# Sequence edits to a nanobody against a DUF4258 domain-containing protein

The target was a DUF4258 domain-containing protein from the Parcubacteria group.

Target sequence: MAEDLPIIFSRHALLKLEHRNLTKEMVVAVITKPSYLILAGDKFHAYRRLGKLYLKVIFVRTTNVIIVLTQHFVKKVP

Starting nanobody sequence: DVQLQESGGGLVQAGGSLRLSCAASGSVLRFFEMGWWRQAPGKEREFVARIGITGTKELADSVKGRFTISIDSAENTLALQMNRLKPEDTAVYYCFARASRSYWGQGTQVTVSS

Predicted structure:
Amino acid sequence: MAEDLPIIFSRHALLKLEHRNLTKEMVVAVITKPSYLILAGDKFHAYRRLGKLYLKVIFVRTTNVIIVLTQHFVKKVP
Amino acid sequence: DVQLQESGGGLVQAGGSLRLSCAASGSVLRFFEMGWWRQAPGKEREFVARIGITGTKELADSVKGRFTISIDSAENTLALQMNRLKPEDTAVYYCFARASRSYWGQGTQVTVSS
Repeated sequence: MAEDLPIIFSRHALLKLEHRNLTKEMVVAVITKPSYLILAGDKFHAYRRLGKLYLKVIFVRTTNVIIVLTQHFVKKVP
Repeated sequence: DVQLQESGGGLVQAGGSLRLSCAASGSVLRFFEMGWWRQAPGKEREFVARIGITGTKELADSVKGRFTISIDSAENTLALQMNRLKPEDTAVYYCFARASRSYWGQGTQVTVSS
């Protein structure tokens, strides 16, 4: 069993990181220490509070890898 | 809803080993966190071990080097391998899993005799 699953970013997620001036480290923090987490079908929707906003990350988990699909700020959790 | 069922508890002499299993009704890969807590008579429930969503493992200082936590995705179970057991490990052991909410098993008794 692998000790830590790698977190990789889809092409879309990488473009959105650069466009939105976000770092991979910020996204990893949401995944590992979310304020709120829900499952929507096969996708995790994770939220971490950052001041008055939440950073939302959508990702999938397989047996071998976590794939970040997208991330952006939202005003509240669902 | 998710249901968790522990197994593998029992009576063992000090220095012995036990392996606890926790079967989940949903896929174990979809939880943010899974782990084990324990509660001895007259004491508060205390943390034993957990696996986070990335597979990172954390164990309480009192069990490091003796206990190992793992997920078997093929069997859809969380396991706790307990070696070099001591009388102070005697407790009810609870499986837990976390997603949008926390889920707890009913507990399994582990008794370590001198």

All structures and outcomes reported here are computed predictions from a structure prediction model, and none has been checked by experiment.

## F32Y

Variant F32Y was annotated as affinity-enhancing, by prediction, and became the best design so far. In CDR1, F32 had packed on target T32, P34 and L37. Y32 kept P34 and L37, and its side chain hydrogen-bonded to the backbone of target I31 and T32. Tyrosine keeps phenylalanine's aromatic ring and adds a polar hydroxyl, which probably outweighed the loss of several neighbouring hydrogen bonds from L29, R30 and F31.

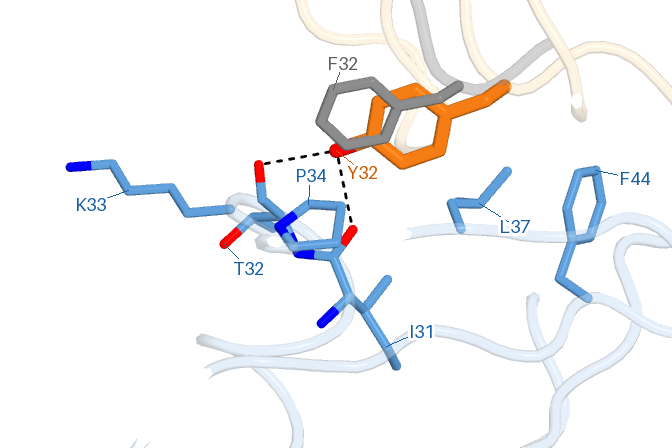
Close-up of F32Y, with the old side chain in gray, the new one in orange and target residues I31, T32, K33, P34, L37 and F44 in blue. Only one of the repeated predictions is pictured each time, with dashes for its possible hydrogen bonds; the text follows the consensus of the predictions, so the two can differ.

## R30S, G52L and T54V

Put simply, R30S, G52L and T54V together were predicted to make this binder stick to the target much less tightly, and the edits were dropped. R30 in CDR1 had packed on target L39. In CDR2, G52 had no steady contact, while T54 paired backbone to backbone with target L5 and packed on I66. The model did not settle on a reliable placement for the variant, so the loss cannot be assigned to any one edit.

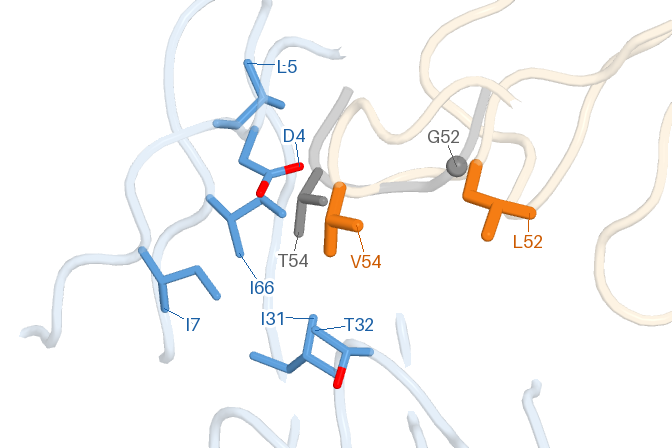
Close-up of T54V and G52L, with target residues D4, L5, I7, I31, T32 and I66.

## G55R, R98H and S100T

G55R, R98H and S100T, applied together to this binder, yielded a tighter predicted binder of the target, and all three were carried forward. In CDR2, G55 had made only slight contact with target D4. R55 packed on target L5 and hydrogen-bonded to the backbone of T63, although it also sat near the like-charged R61. In CDR3, T100 kept the hydrogen bond of S100 to the backbone of target L39 and added packing on I38, while residue 98 had no steady contact before or after. The longer arginine side chain and threonine's extra methyl may both have helped, but their shares were not separated.

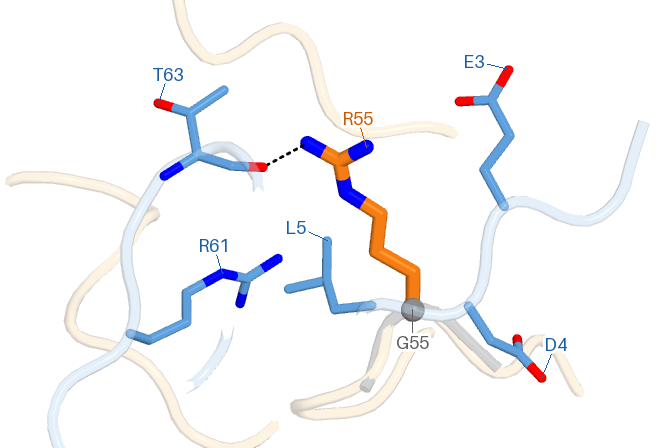
Close-up of G55R, with target residues E3, D4, L5, R61 and T63.

## R30S

The predicted affinity conferred by R30S trailed that of the best design so far, and arginine was kept. R30 had packed on target L39 and D42; S30 made only faint contact with L39 and F44. The neighbouring L29 also lost its packing on target R61 and T62. Serine is shorter and uncharged, so it probably gave up both reach and a favourable charge near the acidic D42.

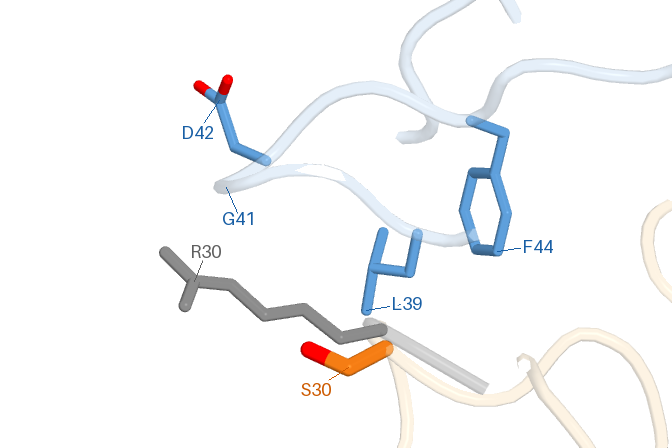
Close-up of R30S, with target residues L39, G41, D42 and F44.

## L29G, F31A and Y32F

Variant L29G, F31A, Y32F was annotated as strongly affinity-lowering, again by prediction, and was not kept. All three edits were in CDR1. L29 had packed on target R61, T62 and T63, F31 had lightly touched F44 and R61, and Y32 had held the backbone of I31 and T32 while packing on P34 and L37. The variant had no dependable predicted pose. Together the edits removed two large side chains and one hydroxyl, a plausible cause of the loss, though no single edit can be blamed.

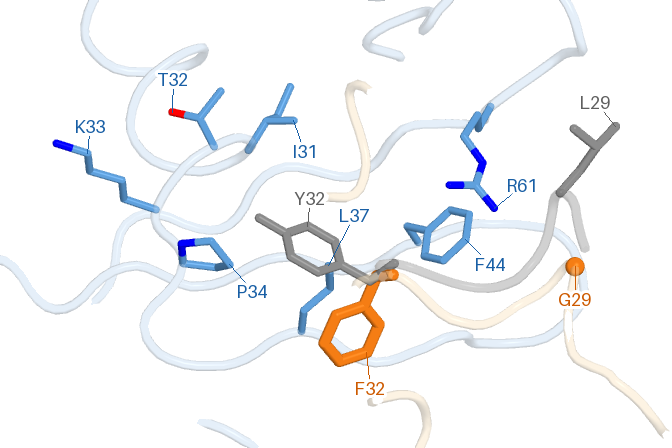
Close-up of Y32F and L29G, with target residues I31, T32, K33, P34, L37, F44 and R61.

## I53V

Put simply, I53V was predicted to make this binder stick to the target less tightly, and isoleucine stayed. I53, in CDR2, had packed on target F44, F59, R61 and I66. V53 packed on I31 and F59 and formed a backbone hydrogen bond to R61, but no longer reached F44 or I66. Valine is one methylene smaller than isoleucine, so it probably filled this greasy patch less completely.

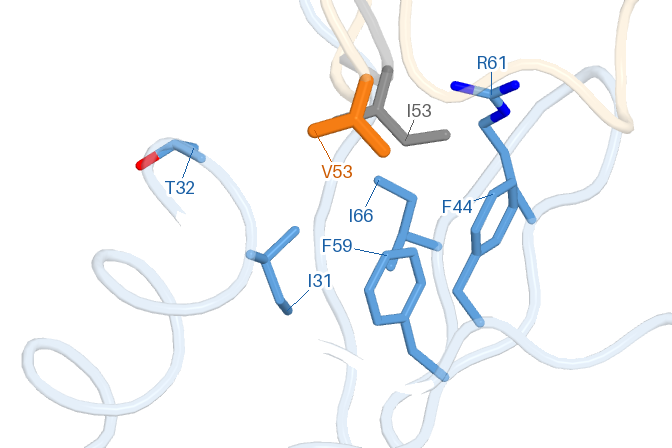
Close-up of I53V, with target residues I31, T32, F44, F59, R61 and I66.

## R30E, G52R and I53L

R30E, G52R and I53L, applied together to this binder, yielded a far looser predicted binder of the target, and the best design so far was unchanged. R30 had packed on target L39 and D42, G52 had lightly touched R61, and I53 had packed on F44, F59, R61 and I66. No trustworthy arrangement of the variant emerged. The first two edits probably placed like charges near each other, glutamate by target D42 and arginine by target R61, but the effect of I53L could not be separated from theirs.

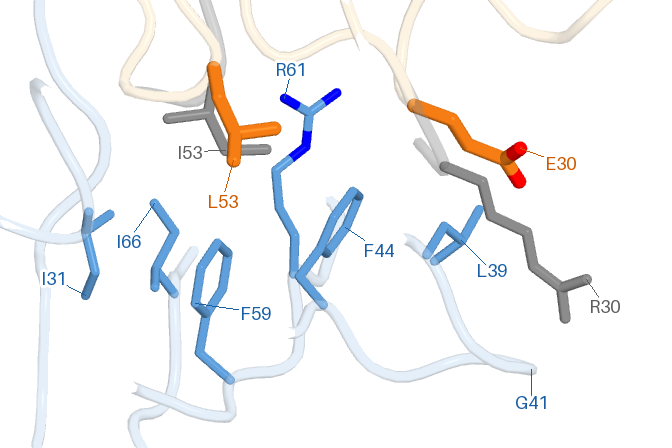
Close-up of I53L and R30E, with target residues I31, L39, G41, F44, F59, R61 and I66.

## L29Q, Y32L and I53F

The predicted affinity conferred by L29Q, Y32L and I53F trailed that of the best design so far by a wide margin, and none was retained. L29 had packed on target R61, T62 and T63, Y32 had bonded to the backbone of I31 and T32, and I53 had packed on F44, F59, R61 and I66. The model lost confidence in the binding mode. Leucine at 32 has no hydroxyl to replace tyrosine's hydrogen bonds, which may have contributed, but the three effects remain entangled.

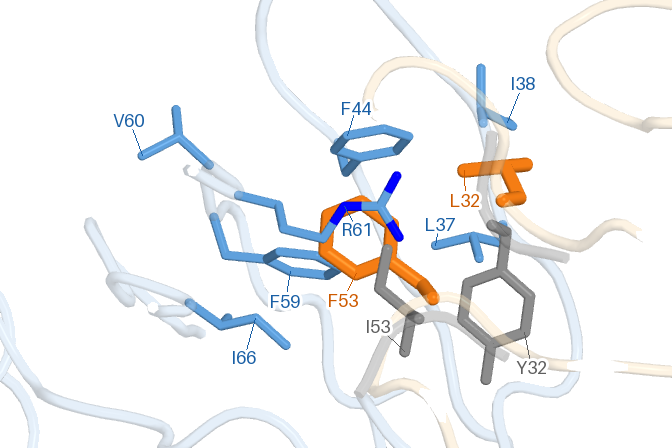
Close-up of I53F and Y32L, with target residues L37, I38, F44, F59, V60, R61 and I66.

## L29F, R30K and T54V

Variant L29F, R30K, T54V was annotated as strongly affinity-lowering, in the model's estimate, and was set aside. L29 had packed on target R61, T62 and T63, R30 on L39 and D42, and T54 had paired through its backbone with L5. The variant's placement was too uncertain to compare contacts. R30K preserved the positive charge, so loss of charge does not explain this result, and the earlier contacts leave the cause open.

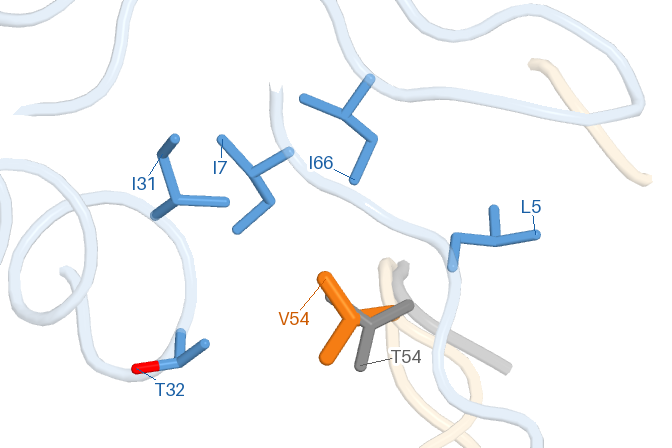
Close-up of T54V, with target residues L5, I7, I31, T32 and I66.

## R30I, F31Y and R55Q

Put simply, R30I, F31Y and R55Q together were predicted to make this binder stick to the target much less tightly, and the earlier residues stayed. R30 had packed on target L39 and D42, F31 had grazed F44 and R61, and R55 had packed on L5 while bonding to the backbone of T63. The predicted complex was unreliable. Two positive charges disappeared, one of them beside acidic D42, which may have hurt, but the edits were not tested apart.

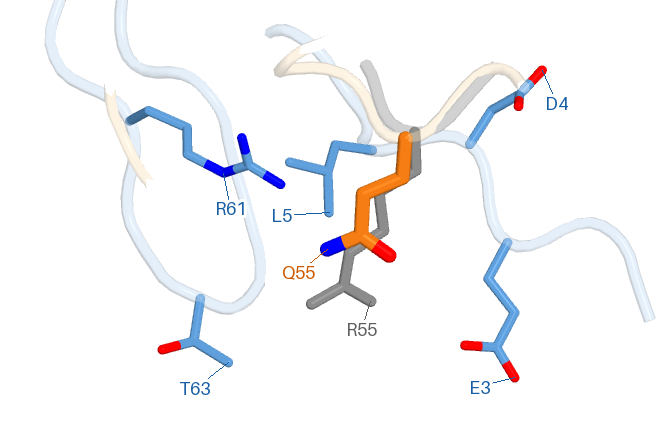
Close-up of R55Q, laid onto the earlier design's pose, with target residues E3, D4, L5, R61 and T63.

## R30S, I53V and T56K

R30S, I53V and T56K, applied together to this binder, yielded a tighter predicted binder of the target, and the trio entered the best design so far. S30 only brushed target L39, F44 and R61. V53 packed on I31, T32 and F59 and made a backbone hydrogen bond to R61. In CDR2, T56 had barely met target D4, whereas K56 packed on it, and R55 now packed on R61. R30S and I53V had each been predicted worse alone, so the gain probably depended on T56K, whose positive charge suits acidic D4, or on the combination.

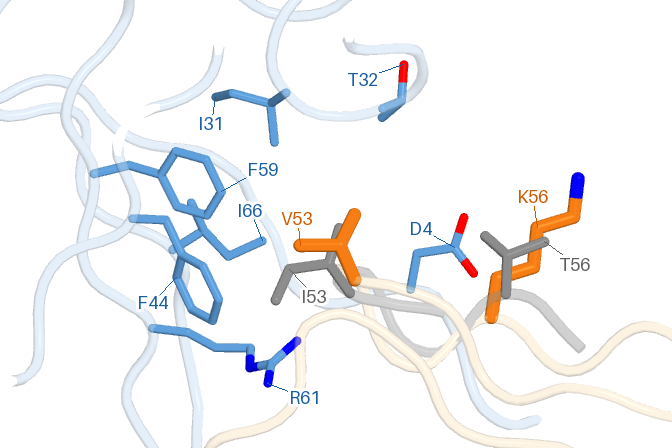
Close-up of I53V and T56K, with target residues D4, I31, T32, F44, F59, R61 and I66.

## T54P

The predicted affinity conferred by T54P trailed that of the best design so far by a wide margin, and threonine remained. T54 had paired backbone to backbone with target L5 and packed on I66. With proline, no credible pose was found. Proline's ring restricts the backbone, which probably disturbed the pairing with L5.

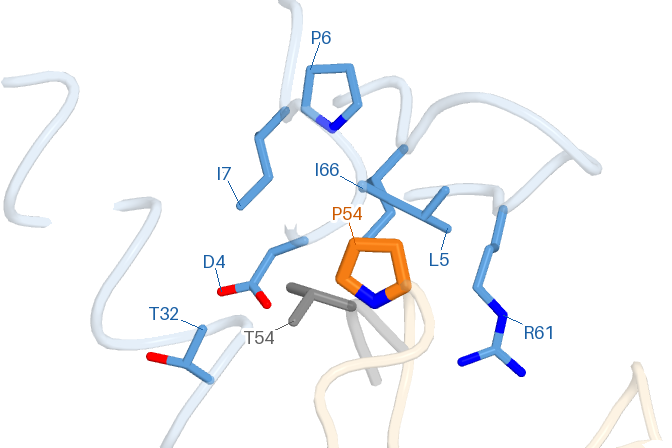
Close-up of T54P, laid onto the earlier design's pose, with target residues D4, L5, P6, I7, T32, R61 and I66.

## V53A

Variant V53A was annotated as strongly affinity-lowering, by prediction, and valine was kept. V53 had packed on target I31, T32 and F59; A53 lost all that packing but kept its backbone hydrogen bond to R61. Y32 gained packing on F59, which did not compensate. Alanine's small side chain probably left the hydrophobic patch underfilled.

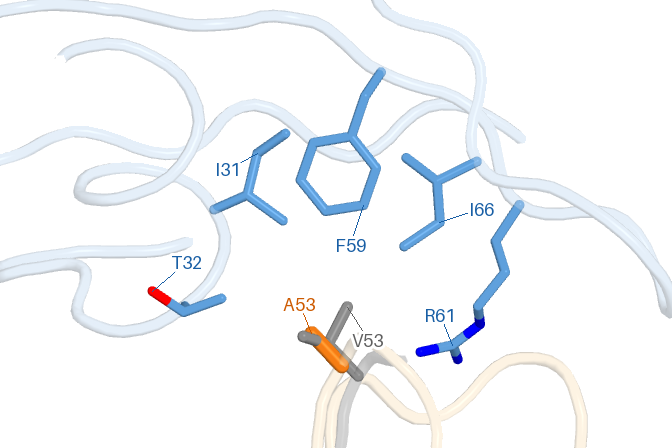
Close-up of V53A, with target residues I31, T32, F59, R61 and I66.

## S30E, V53I and R55P

Put simply, S30E, V53I and R55P together were predicted to make this binder stick to the target much less tightly, and were discarded. S30 had lightly touched target L39, F44 and R61, V53 had packed on I31, T32 and F59, and R55 had packed on L5 and R61. The variant gave no firm pose. Proline could not replace arginine's long side chain, a possible factor, but the contributions cannot be divided.

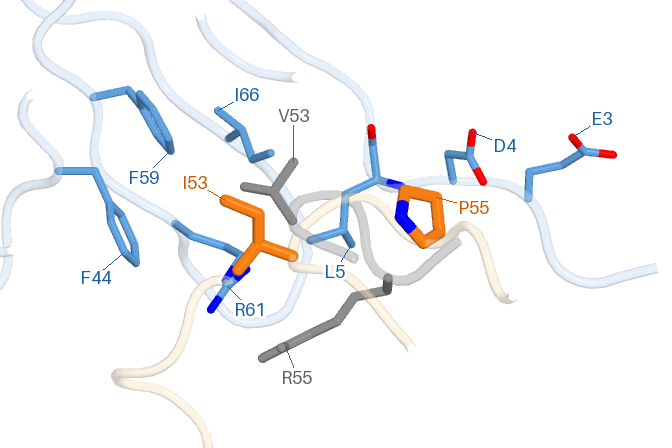
Close-up of V53I and R55P, laid onto the earlier design's pose, with target residues E3, D4, L5, F44, F59, R61 and I66.

## G52Q, T54E and R55Q

G52Q, T54E and R55Q, applied together to this binder, yielded a far looser predicted binder of the target and were not adopted. G52 had lightly touched target R61, T54 had paired with L5 and packed on I66, and R55 had packed on L5 and R61. The modelled interface was not dependable. Charged glutamate probably suits the greasy I66 poorly, though the other edits may also have mattered.

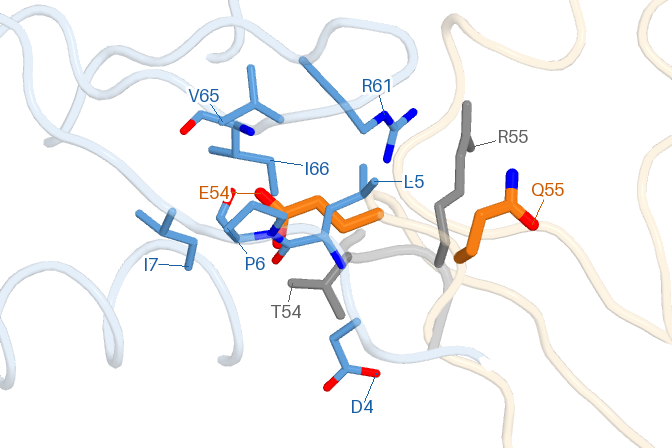
Close-up of T54E and R55Q, laid onto the earlier design's pose, with target residues D4, L5, P6, I7, R61, V65 and I66.

## L29Q, Y32V and K56N

The predicted affinity conferred by L29Q, Y32V and K56N trailed that of the best design so far by a wide margin, and the edits were rejected. L29 had made a backbone hydrogen bond to target R61. Y32 had bonded to the backbone of I31 and T32 and packed on P34, L37 and F44, while K56 had packed on D4. No confident placement remained. Losing tyrosine's hydroxyl and lysine's charge may both have cost affinity, but neither was isolated.

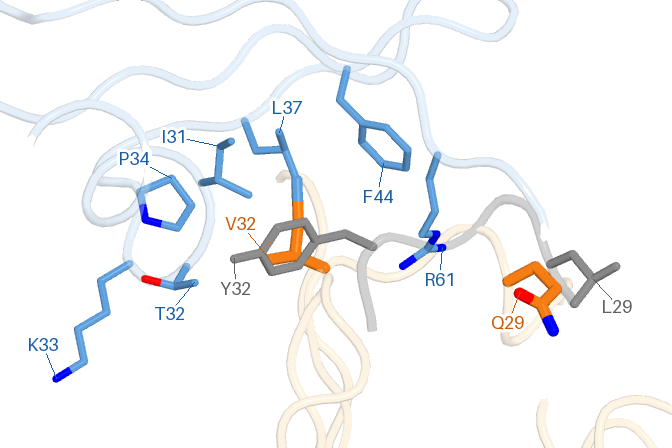
Close-up of Y32V and L29Q, with target residues I31, T32, K33, P34, L37, F44 and R61.

## Final design

The overall best was the design carrying R30S, F32Y, I53V, G55R, T56K, R98H and S100T, predicted to bind far better than the start.

Final nanobody sequence: DVQLQESGGGLVQAGGSLRLSCAASGSVLSFYEMGWWRQAPGKEREFVARIGVTRKKELADSVKGRFTISIDSAENTLALQMNRLKPEDTAVYYCFAHATRSYWGQGTQVTVSS

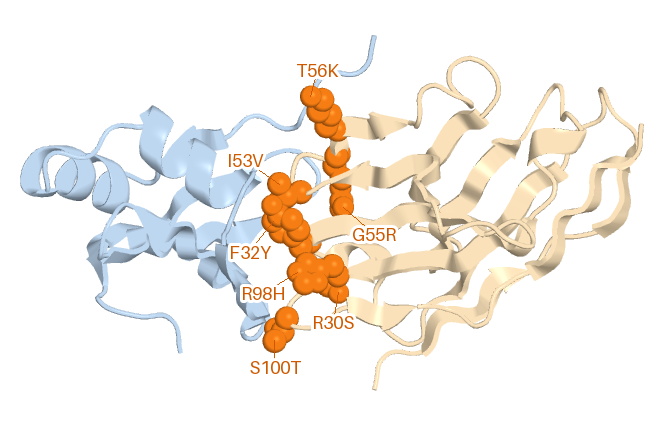
The whole final complex, with the target in pale blue, the binder in pale orange and the side chains that differ from the start as orange spheres.

## What this target wants from a binder

The predictions favor a CDR1 and CDR2 surface that combines hydrophobic packing with hydrogen bonds to the target's backbone. Position 32 wants tyrosine: its gain over phenylalanine was isolated, and it served both the I31 and T32 backbone and the P34 and L37 surface. Position 53 wants a branched aliphatic side chain. Isoleucine beat valine in one background, valine belonged to the final combination, and alanine alone was far worse.

Threonine is favored at 54, beside target L5 and I66. Proline there should be avoided; valine and glutamate appeared only in failed groups. Arginine at 55, lysine at 56 near acidic D4, and threonine at 100 near L39 all arrived in successful groups, so their separate worth is unproven. Position 30 depends on context: serine was worse alone but present in the final design.

Replacing L29, or filling G52 with a larger side chain, occurred only in groups that were predicted far worse. Caution is sensible at both, though neither position was tested alone.